A binder for this site has to satisfy two kinds of chemistry at once. The target, a HAD family hydrolase from Corynebacterium, presents helices and strands rich in nonpolar side chains, interspersed with charges and backbone groups that need polar partners. Covering the first kind without stranding the second is the problem. All structures and outcomes here are computed, and the verdicts describe predicted interface quality with no experiment behind them.

Target: MPEERAMELFQVYLKHYADSWRAYPDAVDALRRALATSATVGIFTNGAQDLQKDKLVRTGLWDDRLVMFATAQLGAAKPQPASYAAVLERLALPAESVLVIGDSLRNDVLGSRAAGMHAIHLDRTGAGEVASLREIEFA

Starting binder: MYAEGYELVEPADKKGQQILFNVFKDASAEELRYIFKFGYEEFYEQGKISDYAFFLKILKRVAKSMEDDPAFREVIKIVEDAQRRL

Co-folded model of the target and the binder:
Amino acid sequence: MPEERAMELFQVYLKHYADSWRAYPDAVDALRRALATSATVGIFTNGAQDLQKDKLVRTGLWDDRLVMFATAQLGAAKPQPASYAAVLERLALPAESVLVIGDSLRNDVLGSRAAGMHAIHLDRTGAGEVASLREIEFA
Amino acid sequence: MYAEGYELVEPADKKGQQILFNVFKDASAEELRYIFKFGYEEFYEQGKISDYAFFLKILKRVAKSMEDDPAFREVIKIVEDAQRRL
């Protein structure tokens, strides 16, 4: 039965896909260092909340202190100004006290700065402000 | 501080992508059309857009490996149309 076999193959795909997720080498240390501060540490994503959290859990990066800022919770996606405003409202913090670290120049850096936040452009190829999360100091 | 999944969790590397390709490599064109439907339901309808985009890349690579067959060329068209809508 083609549909039945197709479903069996799709389930095998899902398992292998989830098994393929890996933490970047620098991510474990960076999250540990950030969480050791008194600051709120969050994940600001245009992706689905449940999937992004599942990836963090499976790769050993999730910590119950992490706060998710996903499109569904915010009601808007980057680079819409409303997404940054929603993050600031939820944090109840001034924009200048927020640091965004991200790989998208448009979504993570320029959009955040336009909202008054600080931002660092991470580009692992070296074209950004930092090439590794190891270069970031958490106060 | 925040990060998207791409900053913290890397996508499947070439080895992982080959494993995922191999799951589908012997599927018929009819089976790939069902798989396309299942991926739409599991990823796109659930707001998992980056995972859907990755899935479509793998599915297209599988269909292209068999593109001498018109049935697989039709799968390629369906997948490419879906990619354009992202």
């Amino acid at each position: 039965m083609p549909e039945e076999r197709a479903m069996e193959l799709f389930q095998v795909y899902l398992k292998h896909y989830a098994d393929s997720w890996r933490a970047y080498p620098d991510a474990v240390d960076a999250l540990r260092r950030a969480l050791a501060t008194s600051a709120t540490v969050g994940i600001f994503t245009n992706g689905a909340q449940d999937l992004q959290k599942d990836k963090l859990v499976r790769t050993g990066l999730w910590d119950d202190r992490l706060v998710m800022f996903a499109t569904a919770q915010l009601g808007a996606a980057k680079p819409q100004p409303a997404s940054y405003a929603a993050v600031l409202e939820r944090l109840a913090l001034p924009a200048e006290s927020v640091l965004v670290i991200g790989d998208s120049l448009r979504n993570d850096v320029l959009g955040s700065r336009a909202a008054g936040m600080h931002a660092i452009h991470l580009d692992r190829t070296g074209a950004g402000e930092v090439a590794s999360l190891r270069e970031i100091e958490f106060a | 501080m925040y990060a998207e999944g791409y900053e913290l969790v890397e996508p499947a590397d070439k080895k992982g992508q080959q494993i995922l390709f191999n799951v589908f490599k012997d599927a018929s064109a009819e089976e790939l059309r069902y798989i396309f439907k299942f991926g739409y339901e599991e990823f796109y309808e659930q707001g998992k857009i980056s995972d859907y985009a990755f899935f479509l890349k793998i599915l297209k690579r599988v269909a292209k490996s068999m593109e001498d067959d018109p049935a697989f060329r039709e799968v390629i068209k369906i997948v490419e149309d879906a990619q354009r809508r992202l």

Each design makes one edit to the template, the best binder so far.

The edit p.Val9Ile enlarges a binder loop residue resting on the target's Trp21, Lys55 and Thr59. Should we expect worse binding than the template's?

Prediction: no, about the same. Isoleucine meets the same residues, so its extra carbon seems to add little. Valine stays.

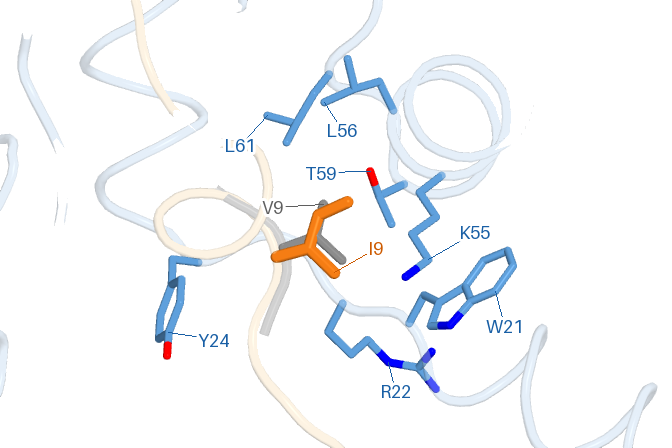
The p.Val9Ile edit, with the old side chain gray, the new one orange, and target residues including Trp21, Lys55 and Thr59 blue. Dashes in these pictures mark polar contacts in a single prediction; some don't hold up in repeat predictions, and the text doesn't count them.

Next door, binder Leu8 touches target Ala27, Leu31 and Leu56 and shares a backbone hydrogen bond with Tyr24. Would p.Leu8Tyr be worth keeping?

Prediction: not especially; modelled binding barely changes. Tyrosine retains the backbone bond and target Leu56 but exchanges Ala27 and Leu31 for Ile43, apparently an even trade.

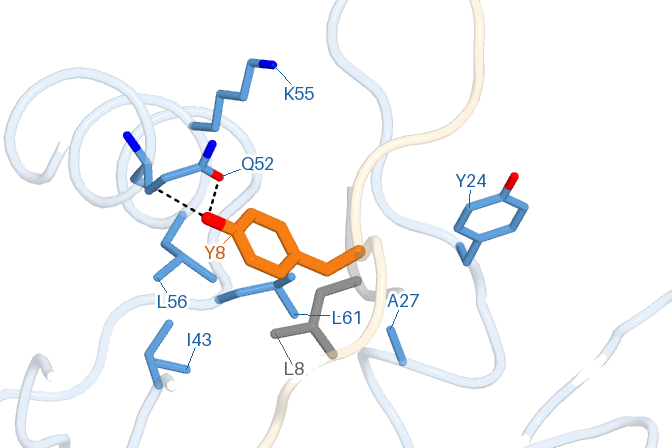
The p.Leu8Tyr edit among target Tyr24, Ala27, Ile43 and Leu56.

Binder Gly47, in a loop, just grazes target Ala48. How does p.Gly47Ile fare against the template?

Prediction: about equally. Isoleucine forms a backbone hydrogen bond with target Ala48 and leans on Ala72, gains perhaps offset by losing glycine's flexibility. Glycine stays.

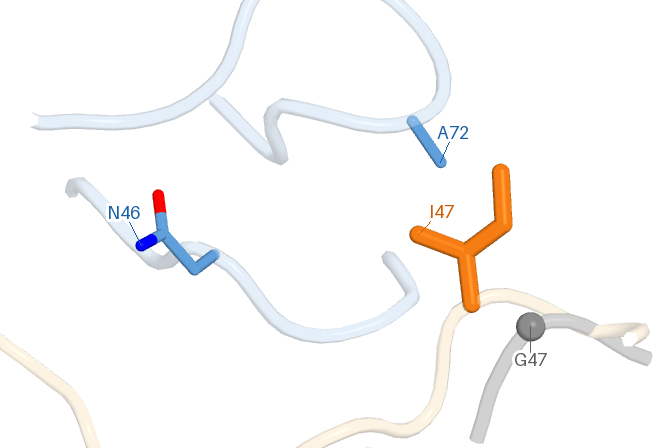
The p.Gly47Ile edit near target Asn46 and Ala72.

In the binder's second helix, Ile35 sits against target Ala6 and Leu9. Is p.Ile35Phe expected to weaken binding?

Prediction: no, it roughly matches the template. The ring reaches target Phe10 and Tyr13 instead, seemingly swapping one nonpolar patch for a comparable one.

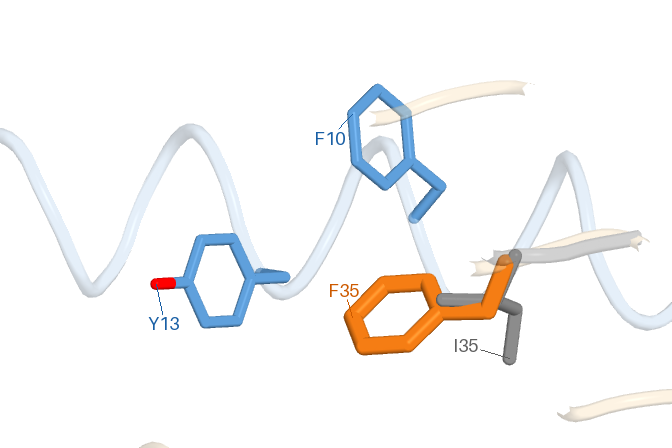
The p.Ile35Phe edit by target Phe10 and Tyr13, with the old binder laid onto the new pose.

Back at binder Gly47 and its faint contact with target Ala48, would p.Gly47Phe be worth adopting?

Prediction: no, modelled binding declines sharply. No reliable bound arrangement emerges, so contacts cannot explain the loss. Since isoleucine is tolerated, the larger, rigid ring may be what does not fit.

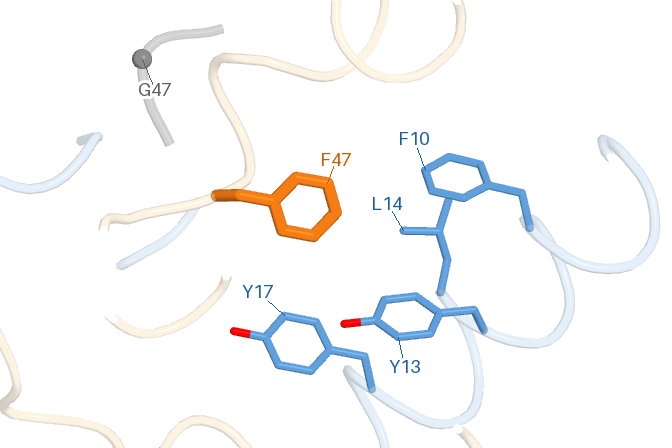
The p.Gly47Phe variant laid onto the earlier pose, with target Phe10, Tyr13, Leu14 and Tyr17.

Binder loop residue Glu10 lies against target Arg22 and Tyr24, pairing backbones with Arg22. How does p.Glu10Thr compare?

Prediction: it fares about equally. Threonine stops packing against target Arg22 but keeps Tyr24 and the backbone bond, suggesting the charge is dispensable.

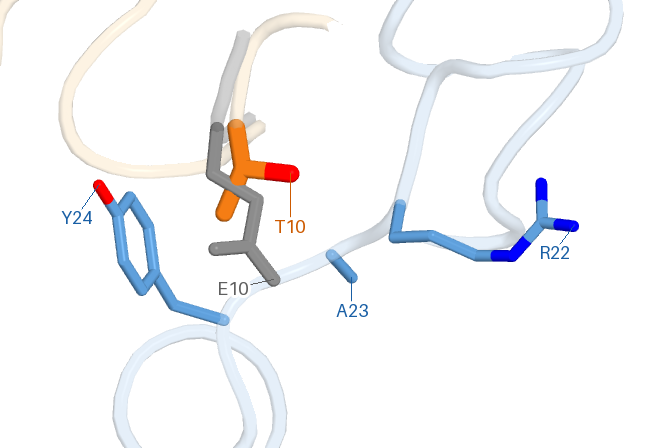
The p.Glu10Thr edit beside target Arg22, Ala23 and Tyr24.

On the binder's strand, Glu4 touches target Thr45, hydrogen-bonds to the Asn46 backbone and forms a salt bridge with Lys78, while lying near the like-charged Asp103 and Asp108. Should we expect p.Glu4Phe to bind worse?

Prediction: no, it should bind better, and it becomes the template. The ring settles among target Ala30, Leu31, Ala34, Val41, Ile101, Leu133 and Phe138, and its backbone pairs with Gly42 and Phe44. Nonpolar burial, strand pairing and relief from charge repulsion probably outweigh the lost salt bridge.

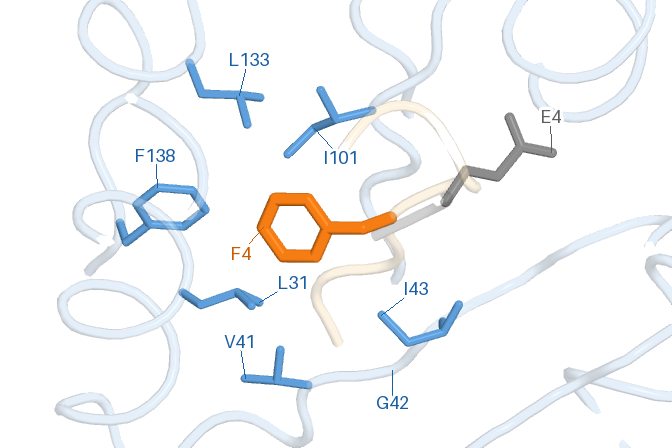
The p.Glu4Phe edit among target Leu31, Val41, Ile101 and Phe138, with the old binder laid onto the new pose.

In this template, binder loop residue Glu7 presses against another acid, target Asp103. Would p.Glu7Ser be worth keeping?

Prediction: not especially; computed binding hardly moves. Serine still touches target Asp103, and its backbone hydrogen-bonds to Arg124. Removing the negative charge is apparently not enough.

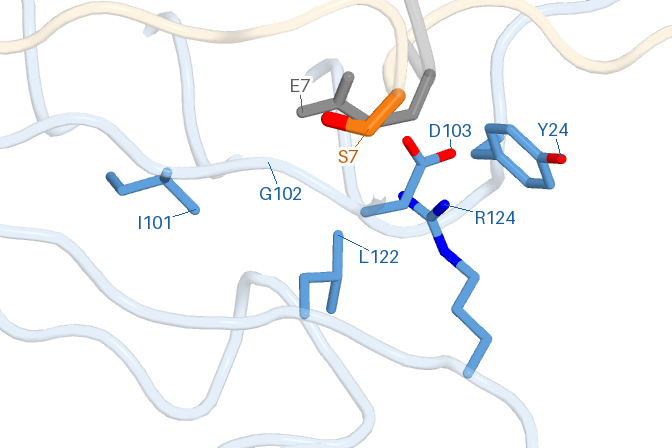
The p.Glu7Ser edit near target Asp103, Leu122 and Arg124.

Lys48, in the loop before the binder's third helix, rests on target Leu51. How does the charge reversal p.Lys48Glu fare?

Prediction: it fares better and is carried forward. Glutamate fits against target Gly47, Ala48 and Leu51, hydrogen-bonding to the Ala48 backbone and to Gln52. A carboxylate can accept hydrogen bonds where lysine's charged tip cannot, which likely explains the gain.

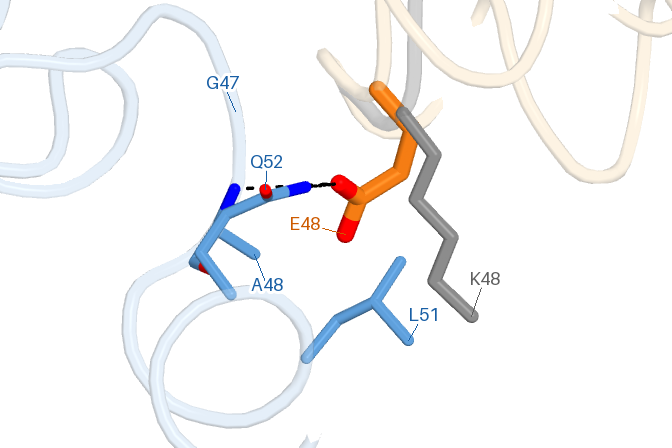
The p.Lys48Glu edit with target Gly47, Ala48, Leu51 and Gln52.

Binder Glu7 now contacts target Leu122 and Leu133, with its backbone bonded to Arg124. Is p.Glu7Val expected to bind worse than the template?

Prediction: no, better, so valine joins the template. It keeps the backbone bond and nestles against target Gly102, Asp103 and Leu122, while binder Gly5 regains a backbone bond with target Ile101. Serine's neutral result, albeit on an earlier template, suggests that compact nonpolar bulk matters beyond charge removal.

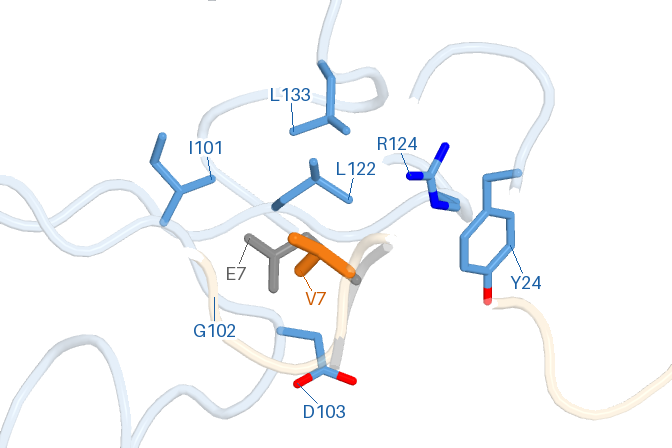
The p.Glu7Val edit among target Gly102, Asp103, Leu122 and Arg124.

Gln46, ending the binder's second helix, only brushes target Gly47 and Ala48. Would p.Gln46Lys earn a place?

Prediction: not really; modelled binding is much the same. Lysine finds no lasting partner, and new hydrogen bonds from binder Tyr6 to target Asn46 and Gln52 bring no clear benefit.

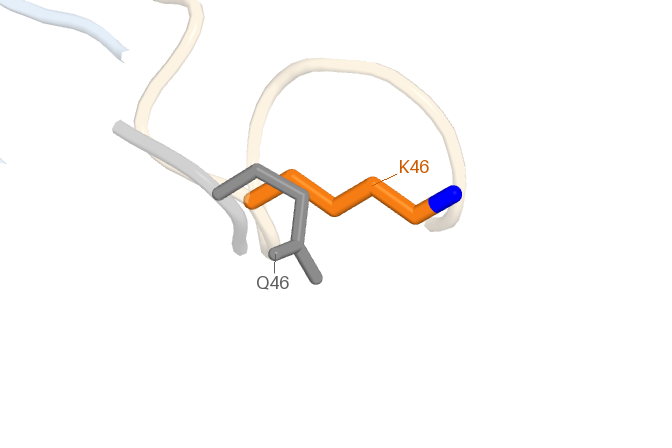
The p.Gln46Lys edit, with no target residue close enough to draw.

In the same helix, binder Lys37 scarcely reaches target Glu3. How does p.Lys37Gly compare with the template?

Prediction: about equally. Glycine makes no persistent target contact, and the lysine probably contributes little to the interface.

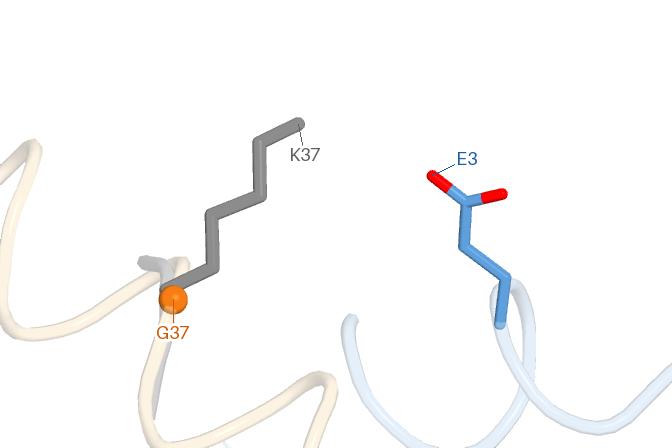
The p.Lys37Gly edit near target Glu3.

Binder Val7 lies against target Gly102, Asp103 and Leu122 and bonds through its backbone to Arg124. Should we expect p.Val7Arg to bind worse?

Prediction: yes, far worse, so valine stays. Arginine merely skims target Tyr24 and Asp103, losing both the packing and the backbone bond. Although its charge complements the aspartate, it seems too long and polar to sit where valine does.

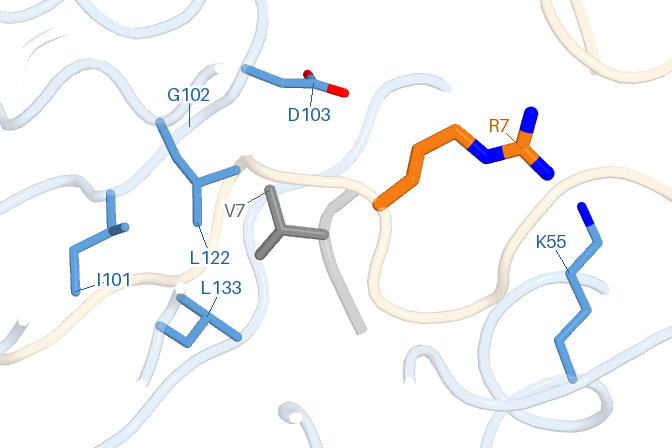
The p.Val7Arg edit with target Gly102, Asp103 and Leu122.

Gly16, in the binder's first helix, makes glancing contact with target Ser20. Would p.Gly16Asp be worth adopting?

Prediction: not especially; computed binding barely shifts. Aspartate meets target Ser20 and forms a salt bridge with Arg22, but binder Val9 loses target Lys55 and Thr59, and binder Pro11 loses its bond to target Ser20. These changes may cancel.

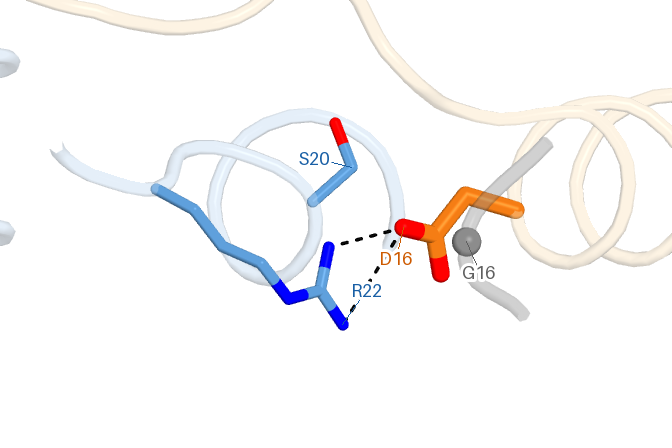
The p.Gly16Asp edit beside target Ser20 and Arg22.

Binder Glu10 now rests on target Tyr24 and still pairs backbones with Arg22. How does p.Glu10Ile fare?

Prediction: about as well as the template. Isoleucine spreads across target Arg22, Ala23 and Tyr24. Glutamate, threonine and isoleucine all preserve the backbone bond, probably this position's main contribution.

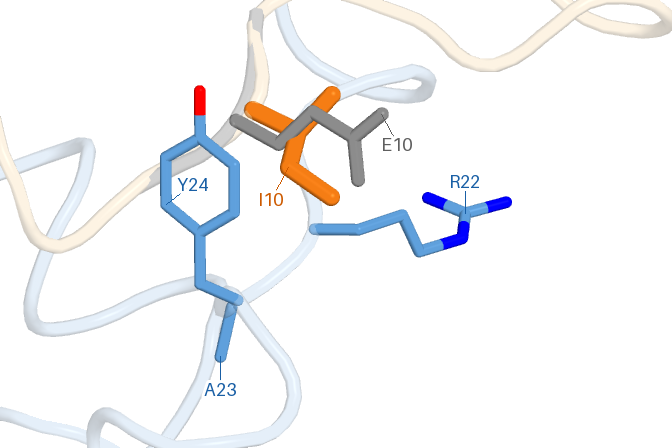
The p.Glu10Ile edit against target Arg22, Ala23 and Tyr24.

Tyr34, in the binder's second helix, covers target Pro2, Glu3 and Ala6. Is p.Tyr34Lys expected to weaken binding?

Prediction: no, it should be about the same. Lysine covers the same residues, its long hydrocarbon stem plausibly standing in for the ring.

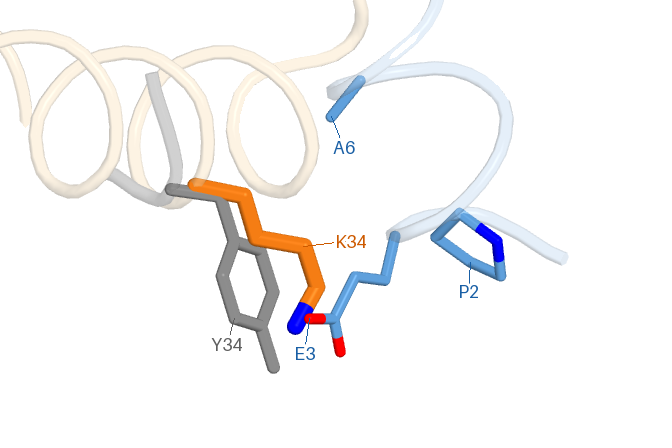
The p.Tyr34Lys edit over target Pro2, Glu3 and Ala6.

A turn earlier, binder Glu31 touches target Pro2 and forms a salt bridge with Arg5. Would p.Glu31His be worth keeping?

Prediction: not particularly; modelled binding changes little. Histidine touches both residues without the salt bridge, suggesting that this charge pair adds little.

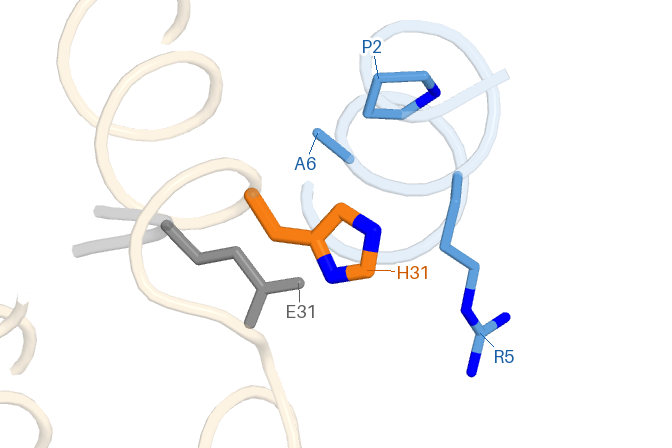
The p.Glu31His edit near target Pro2, Arg5 and Ala6.

Ile58, in the binder's third helix, leans on target Tyr13. How does the smaller p.Ile58Val compare?

Prediction: it fares about equally. Valine still reaches target Tyr13, so the extra carbon appears unnecessary. The template is unchanged.

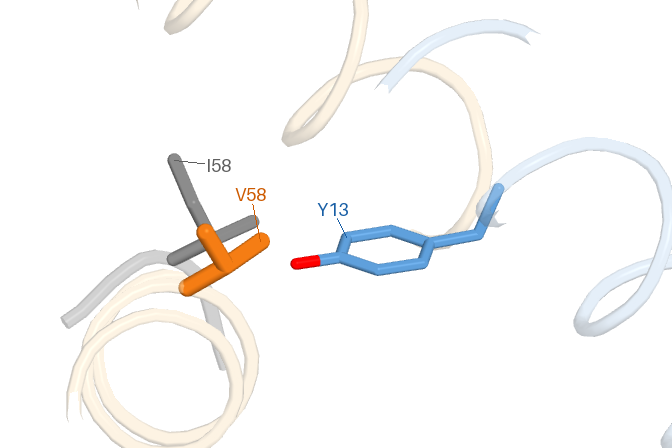
The p.Ile58Val edit beside target Tyr13.

The best design overall is p.Glu4Phe/p.Glu7Val/p.Lys48Glu, which ranks far above the start and has a confidently predicted interface.

Final binder: MYAFGYVLVEPADKKGQQILFNVFKDASAEELRYIFKFGYEEFYEQGEISDYAFFLKILKRVAKSMEDDPAFREVIKIVEDAQRRL

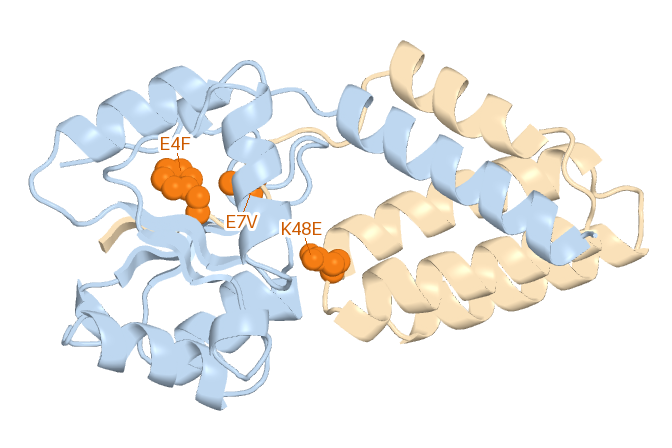
The final complex, with the target pale blue, the binder pale orange, and the side chains changed by p.Glu4Phe/p.Glu7Val/p.Lys48Glu as orange spheres.

For this target, the predictions favor a binder whose opening strand pairs with the target strands around Gly42 and Leu99, with a large nonpolar side chain such as phenylalanine at binder position 4. They also favor compact, nonpolar valine at binder position 7 and a hydrogen-bond acceptor such as glutamate at 48, facing target Ala48 and Gln52. Binder Leu20, Val23, Phe24, Phe38, Phe43, Phe54 and Phe55 form a nonpolar cradle for the target helix bearing Phe10, Tyr13 and Tyr17, although no edit tests them.

Binder positions 8, 9, 10, 16, 31, 34, 35, 37, 46 and 58 tolerate the replacements tried, and neither adding a salt bridge at 16 nor removing one at 31 makes a clear difference. The predictions favor keeping the backbone pairing and close nonpolar fit intact, and avoiding arginine at binder position 7 and phenylalanine at 47.